Edits to a nanobody against a GNAT family acetyltransferase

The target was a GNAT family acetyltransferase from Lactobacillales: MEIMNLAVAKKFRGQKLAQKMIAEALNWSKQVGFRRVEIGTGSTGVAQLYLYQKCGFRMTHIEQDFFVRHYEEAIIENGLVLKDMVRLAQDLV

The starting nanobody, numbered sequentially rather than by an antibody scheme, was: EVQLQASGGGLVQAGGSLRLSCAASRSISSFNVTGWYRQAPGKQRELVASITKYDIALYPDSVKGRFAISRDNAENTVYLQMNSLKPEDTAVYYCNTALTRDNQFWGQGTQVTVSS

Predicted starting complex, target first:
Amino acid sequence: MEIMNLAVAKKFRGQKLAQKMIAEALNWSKQVGFRRVEIGTGSTGVAQLYLYQKCGFRMTHIEQDFFVRHYEEAIIENGLVLKDMVRLAQDLV
Amino acid sequence: EVQLQASGGGLVQAGGSLRLSCAASRSISSFNVTGWYRQAPGKQRELVASITKYDIALYPDSVKGRFAISRDNAENTVYLQMNSLKPEDTAVYYCNTALTRDNQFWGQGTQVTVSS
Repeated sequence: MEIMNLAVAKKFRGQKLAQKMIAEALNWSKQVGFRRVEIGTGSTGVAQLYLYQKCGFRMTHIEQDFFVRHYEEAIIENGLVLKDMVRLAQDLV
Repeated sequence: EVQLQASGGGLVQAGGSLRLSCAASRSISSFNVTGWYRQAPGKQRELVASITKYDIALYPDSVKGRFAISRDNAENTVYLQMNSLKPEDTAVYYCNTALTRDNQFWGQGTQVTVSS
């Protein structure tokens, strides 16, 4: 039980509240024995990419066409067609 | 106190799907984490999925991309959608809710059996 994957279904309202919510999830993951946490977000999700890096995540790899393969309808985010998933991770110490 | 009732288990062929339900006797919106654990014969109980009170879902790698946890606060119910099931997912599944690590409440288990 070494890697925990976080999933956030809705966008956050407010940077400080979002950081607190993510920090609590990271703390729980550590308390239950996980040593690494991963999260994915859309490549066009600039606010989420910024937020997760502020929370200690670093980008690790890209899943190209993730949203094209897993969704029947195109998703528009920040005026762009969302195609790729960016994976980020951090170690819990 | 809260009582949790797990249901939805059963026998399914590999590649199949099941949805587990965990109904709470009162509101679970104030609990920090609610989720699912499983225990196969001869193994330790392991976390399968958690959802925080802020709707952040947490999954170990073993179920990543196959399982989805969700919460319905109006029904005081947490669901686990299990897709692409494998024989190694065979276990008794327990739901629980927690205020802290040391203050947790557990439901009765529901058996999931995945045949090859």

All structures and binding effects were computed rather than measured, and they could be mistaken.

The first mutant carried T100S, in the binder's CDR3, where Thr100 only grazed the target's Trp28. The binder ended up with about the same predicted binding as before. Ser100 grazed Trp28 too, so the lost methyl group had probably contributed little. The starting design remained the reference, the best design so far.

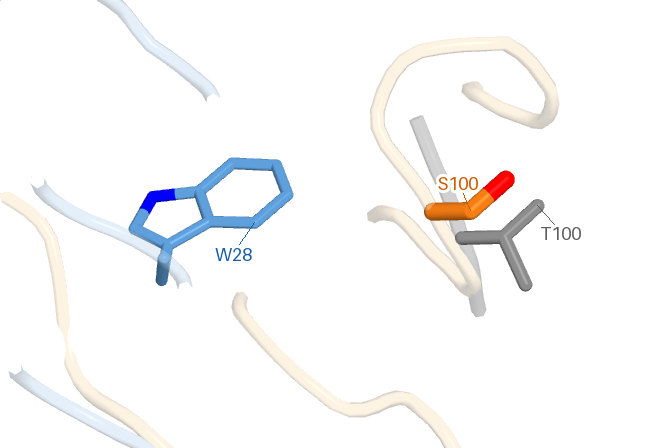
T100S beside the target's Trp28, with the old side chain gray, the new one orange and target residues blue. These views use one predicted model apiece and draw its polar contacts as dashes; the text follows the consensus of the predictions, so the two can differ.

The second mutant combined Y54I, L58F and Y59H in CDR2. Tyr54 had rested on the target's Met21 and Leu58 on its Met4 and Leu6, while Tyr59 made backbone hydrogen bonds with its Asn5. The predicted consequence for complex formation was a large loss. No reliable pose emerged, so the damage could not be traced to any one edit.

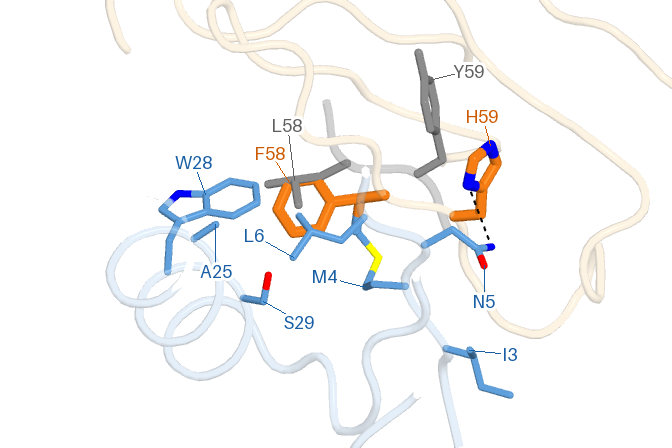
L58F and Y59H near the target's Met4, Asn5 and Leu6.

Next came R101I in CDR3. Arg101 had lain against the target's Gln31 and hydrogen-bonded to its backbone. With this edit introduced, the predicted affinity rose. Ile101 gave up the hydrogen bond but packed on both Gln31 and Trp28, in a target helix. Covering the tryptophan ring with a nonpolar side chain probably paid better, even though the binder's Lys64 also lost its salt bridge to the target's Glu38. This mutant became the reference.

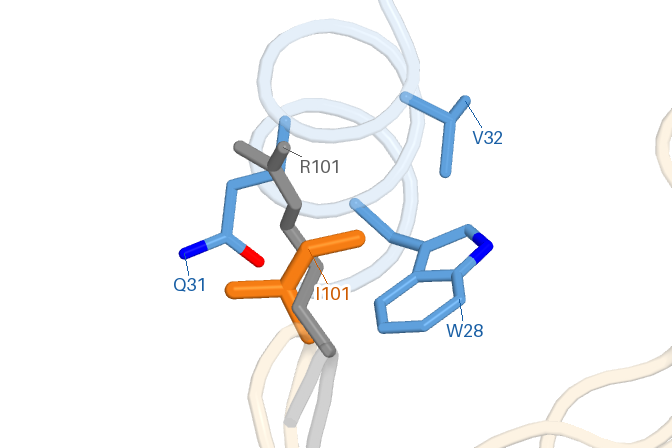
R101I with the target's Trp28, Gln31 and Val32.

The fourth mutant made S50G, Y54N and I101A. In the reference, Ser50 brushed the target's Trp28, Tyr54 lay on its Met21, and Ile101 covered its Trp28 and Gln31. Under these edits, the modelled interface became weaker. Asn54 still met Met21, but Gly50 had no lasting contact and Ala101 scarcely reached Gln31. All three side chains had shrunk, and the return of the Lys64 salt bridge apparently could not offset the lost packing.

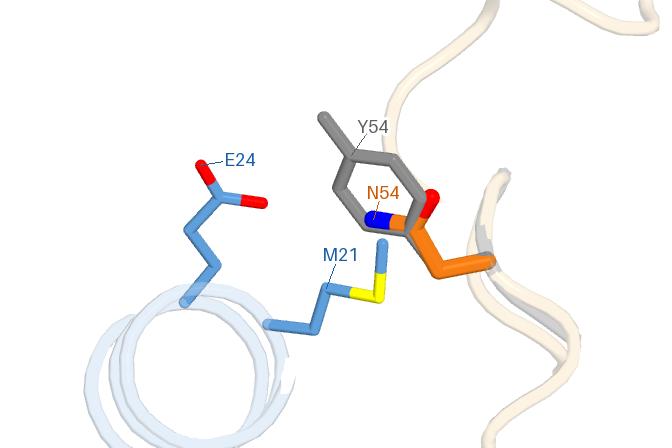
Y54N near the target's Met21 and Glu24.

The fifth mutant brought together V33Q in CDR1 with A98N and I101L in CDR3. All three original residues packed on the target's Trp28, and Ile101 also on its Gln31. Predicted affinity afterwards stood below that of the reference. Gln33 stayed on Trp28, but Asn98 hardly touched it and Leu101 kept only Gln31. The binder's Leu47 and Ser50 now packed on the ring, and its Asp55 on the target's Lys10. Polar amides may have suited the aromatic surface poorly, though no edit was isolated.

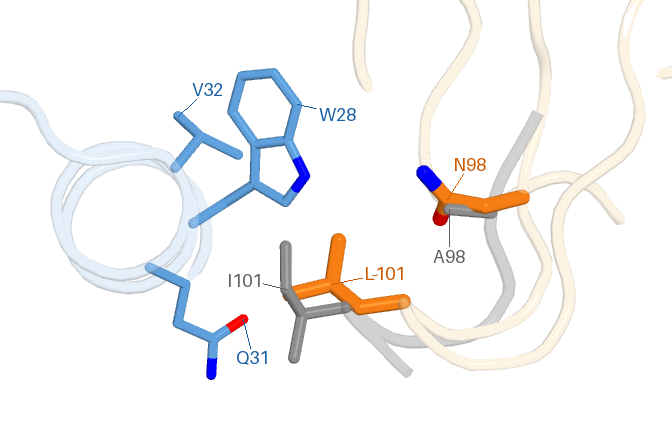
I101L and A98N around the target's Trp28, Gln31 and Val32.

The sixth mutant changed a stretch of CDR2 with Y54S, D55E and I56D. Tyr54 had touched the target's Met21, Asp55 had a salt bridge with its Lys10, and Ile56 sat among its Leu6, Val8, Met21, Ile22 and Ala25. Set against the reference, the mutant's predicted binding was far inferior, and it had no dependable pose. Burying a carboxylate among nonpolar residues is costly, which made Asp56 a plausible culprit, but the other edits may have contributed.

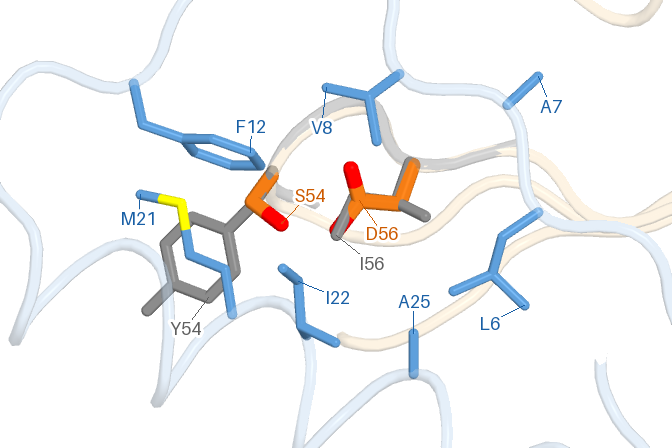
I56D and Y54S laid onto the reference pose, near the target's Leu6, Val8, Met21, Ile22 and Ala25.

L58W was then tried alone. Leu58 had packed on Met4 and Leu6 of a target strand. The binder ended up far worse in predicted binding and could not be placed with confidence. The space beside that strand was probably too tight for an indole ring, a reading that also fitted the earlier mutant containing Phe58.

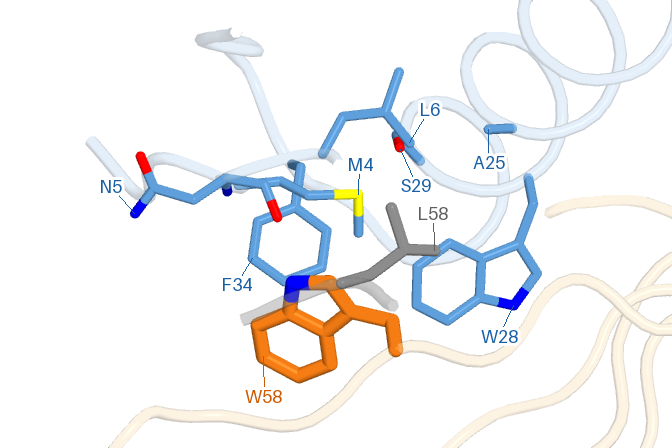
L58W among the target's Met4, Leu6, Ala25 and Trp28.

The eighth mutant carried V33M, Y54R and I101L. Val33 had leaned on the target's Trp28, Tyr54 on its Met21, and Ile101 on its Trp28 and Gln31. The computed effect on complex formation was a heavy loss. Yet all three new residues kept those partners, and Arg54 added packing and a salt bridge with the target's Glu24. Only the contact of the binder's Ile56 with the target's Val8 disappeared, so the contacts did little to explain the result.

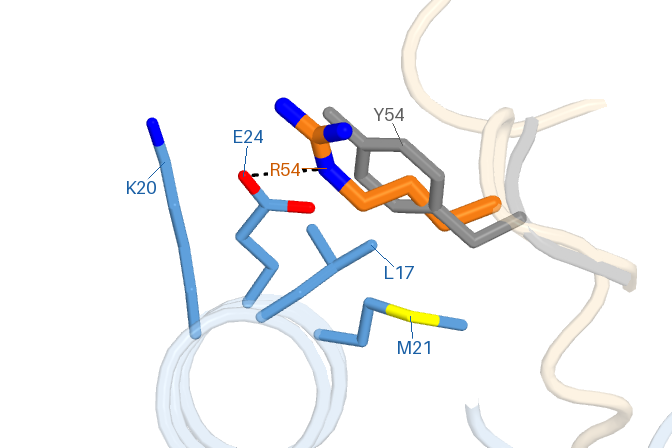
Y54R with the target's Leu17, Lys20, Met21 and Glu24.

The ninth mutant isolated Y54I, replacing the ring that lay on the target's Met21. With it in place, the predicted affinity fell. Ile54 still packed on Met21, and both it and the binder's Ile56 reached the target's Phe12. More contacts were evidently not enough. Methionine packs well against aromatic rings, and a branched aliphatic chain may have been a poor substitute.

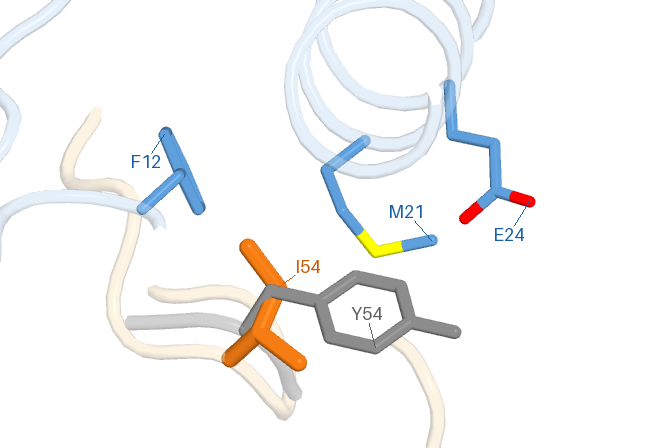
Y54I beside the target's Phe12, Met21 and Glu24.

The tenth mutant joined Y54N, I101Y and Q104M. Tyr54 had contacted the target's Met21 and Ile101 its Trp28 and Gln31, while Gln104 in CDR3 only skimmed Trp28. Under these edits, the predicted interface became much weaker, with no trustworthy pose. Losing the ring at 54 and crowding Trp28 were both possible causes, and they could not be separated.

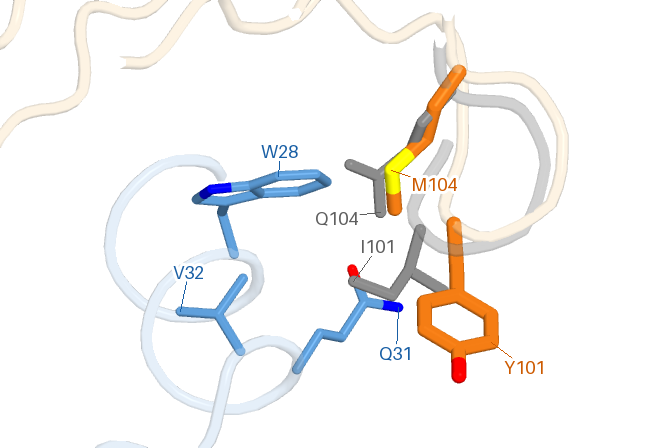
I101Y and Q104M laid onto the reference pose, by the target's Trp28, Gln31 and Val32.

Y59W followed. Tyr59 had engaged the target's Asn5 through backbone hydrogen bonds. Predicted affinity after the edit stood about level with that of the reference. Trp59 kept those bonds and packed on the target's Asn5, Leu6 and Ala7. The binder's Leu58 gained the target's Ala25, while its Ile56 lost Val8. This position seemed to work mainly through its backbone, and the edit was not carried forward.

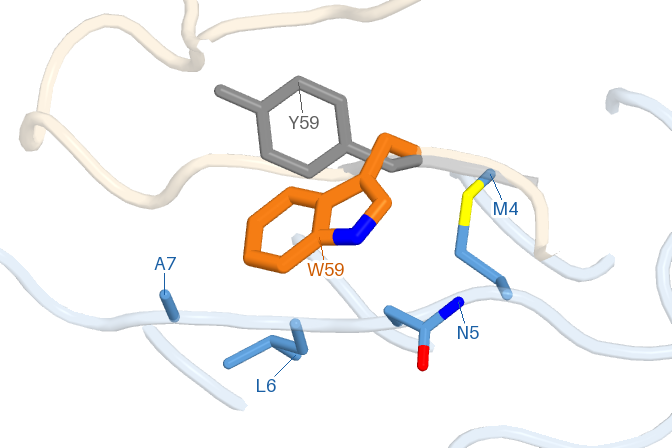
Y59W along the target's Met4, Asn5, Leu6 and Ala7.

The twelfth mutant tested Y54R alone, again removing the tyrosine from the target's Met21. Compared with the reference, its predicted binding was far inferior, and no convincing pose was found. This edit could therefore have accounted for the eighth mutant's loss, despite the salt bridge seen there. A flexible, charged chain probably could not replace a flat ring on the methionine.

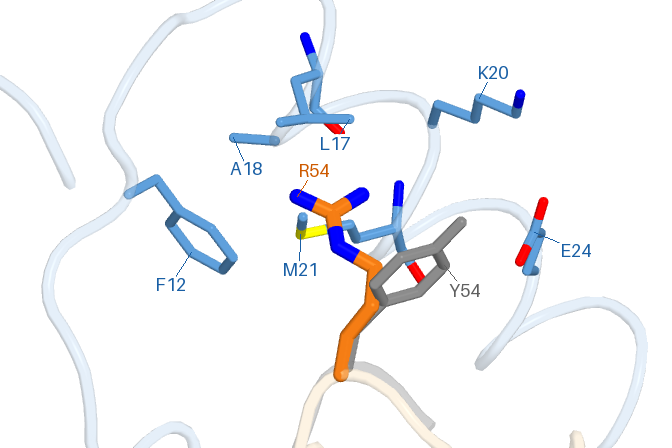
Y54R laid onto the reference pose, near the target's Phe12, Lys20, Met21 and Glu24.

The thirteenth mutant was I56T. Ile56 had reached both Leu6 and Val8 on the target's strand and Met21, Ile22 and Ala25 on its helix. The binder ended up with much poorer predicted binding and no settled pose. Threonine branches as isoleucine does, but it is smaller and bears a hydroxyl. It likely underfilled this greasy pocket while placing a polar group inside it.

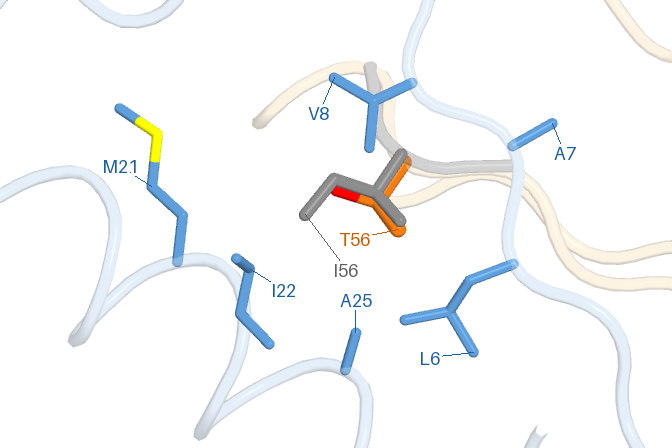
I56T laid onto the reference pose, amid the target's Leu6, Val8, Met21, Ile22 and Ala25.

The fourteenth mutant held V33Y, S50Y and I56Q. Val33 had packed on the target's Trp28, Ser50 had lightly touched it, and Ile56 had occupied the pocket between strand and helix. The predicted result for complex formation was a large loss, without a credible pose. Gln56 again brought a polar group to the pocket, and the tyrosines may have crowded Trp28, but their shares were unknown.

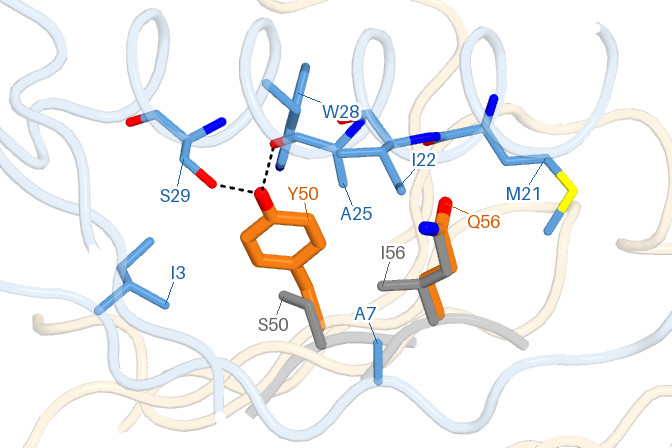
I56Q and S50Y near the target's Met21, Ile22, Ala25 and Trp28.

The fifteenth mutant combined V33M, L58V and I101H. Val33 and Ile101 had shared the target's Trp28, Ile101 also met its Gln31, and Leu58 lay on its Met4 and Leu6. With these edits introduced, the predicted affinity fell steeply and the pose became uncertain. Valine may have been too short at 58, or histidine too polar at 101, but neither was tested alone.

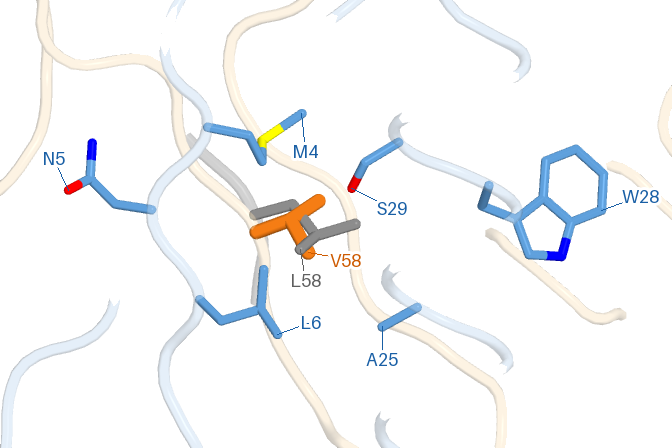
L58V near the target's Met4, Leu6, Ala25 and Trp28.

The sixteenth mutant, L58I, exchanged the leucine on the target's Met4 and Leu6 for its isomer. Under this edit, the modelled interface became far weaker. Ile58 kept both partners and added the target's Ala25, and the binder's Lys64 regained its salt bridge with Glu38, so the contacts did not account for the loss. With larger, smaller and rebranched residues all appearing in poorer mutants, the site probably favored leucine's exact shape.

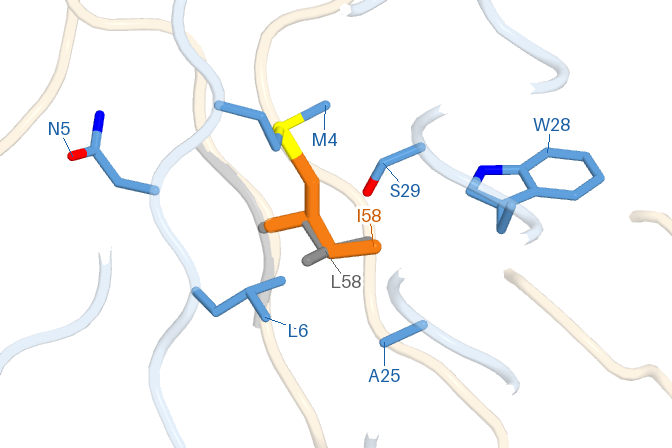
L58I with the target's Met4, Leu6 and Ala25.

The seventeenth mutant introduced V33I, S50R and I56V. Val33 had rested on the target's Trp28, Ser50 at its edge, and Ile56 in the nonpolar pocket. Predicted affinity stood far below that of the reference, and no firm pose was obtained. Val56 may have left a cavity, or the long, charged Arg50 may have lacked room, so this mutant could not show whether valine alone was tolerated.

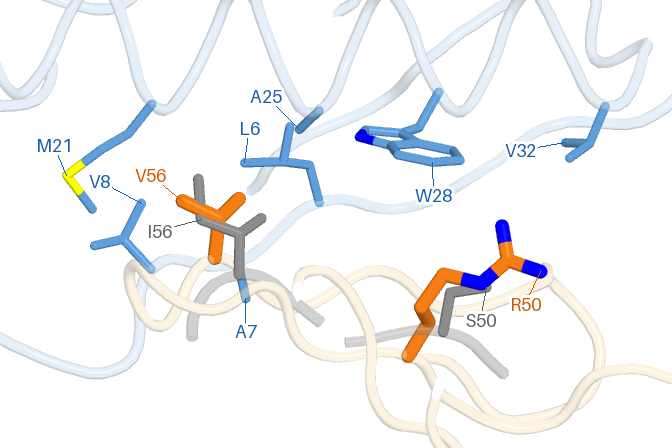
I56V and S50R near the target's Leu6, Val8, Met21, Ala25 and Trp28.

Q104Y came next, at a glutamine that made only glancing contact with the target's Trp28. Set against the reference, the mutant's predicted binding was much inferior. Tyr104 did pack on Trp28, but the binder's Ala98 lost that ring and its framework Leu47 lost the target's Met4. The bulky newcomer seemingly won its contact by disturbing existing ones.

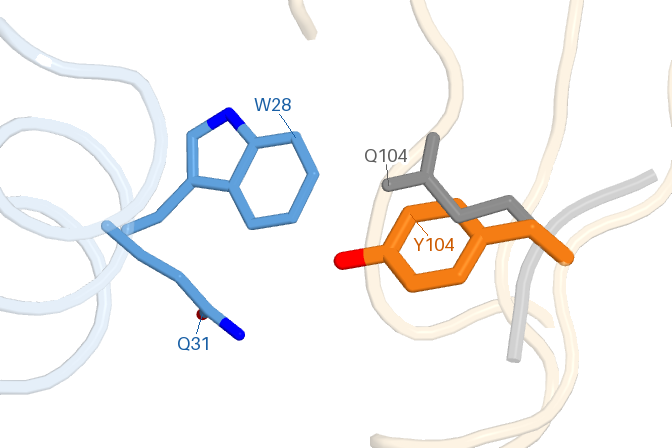
Q104Y beside the target's Trp28 and Gln31.

The nineteenth mutant carried N32K in CDR1 with K53R and A57L in CDR2. Asn32 and Lys53 had no consistent target contact, and Ala57 shared a backbone hydrogen bond with the target's Ala7. The binder ended up with better predicted binding. Arg53 formed a salt bridge with the target's Glu24, which Lys32 just touched, and Leu57 kept the backbone bond while packing on Ala7. The binder's Asp55 gained a backbone bond to the target's Ala9, its Leu58 gained Ala25, and its Ile56 traded Val8 for Phe12. Adding contacts around an intact core probably helped, although no single edit could be credited. This mutant became the reference.

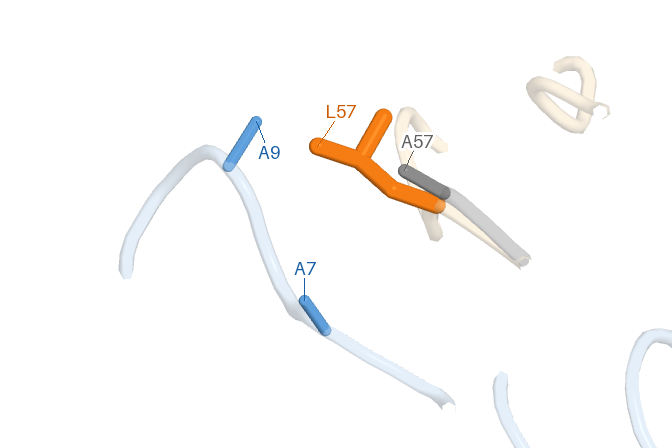
A57L next to the target's Ala7 and Ala9.

The best design overall thus carried N32K, K53R, A57L and R101I. It had a confidently modelled interface and was predicted to bind far better than the starting nanobody.

Its sequence was: EVQLQASGGGLVQAGGSLRLSCAASRSISSFKVTGWYRQAPGKQRELVASITRYDILLYPDSVKGRFAISRDNAENTVYLQMNSLKPEDTAVYYCNTALTIDNQFWGQGTQVTVSS

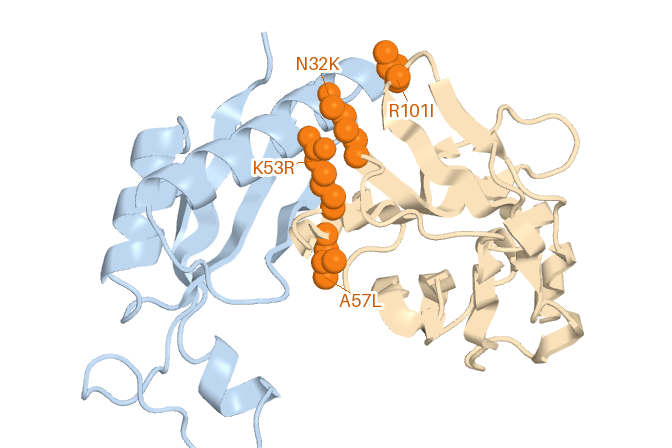
The whole final complex, with the target pale blue, the binder pale orange and the side chains differing from the start as orange spheres.

The predictions favored a binder whose CDR2 ran along the target's strand, with backbone hydrogen bonds from binder positions 55, 57, 59 and 61 to the target's Ala9, Ala7, Asn5 and Ile3. Position 59 accepted either tyrosine or tryptophan, but the side chains facing the strand and helix were demanding. The preferred residues were isoleucine at 56 for the nonpolar pocket, leucine at 58 against the target's Met4 and Leu6, and tyrosine at 54 on its Met21.

Around the target's Trp28, the predictions favored modest nonpolar side chains, namely the binder's Val33, Ala98 and Ile101. Positive charge near the target's Glu24 appeared useful from position 53, together with Lys32 and Leu57, but not in place of Tyr54. They disfavored polar residues at 56, reshaping Leu58, removing the ring at 54 and adding bulk at 104. An extra contact or salt bridge was, by itself, no assurance of stronger predicted binding.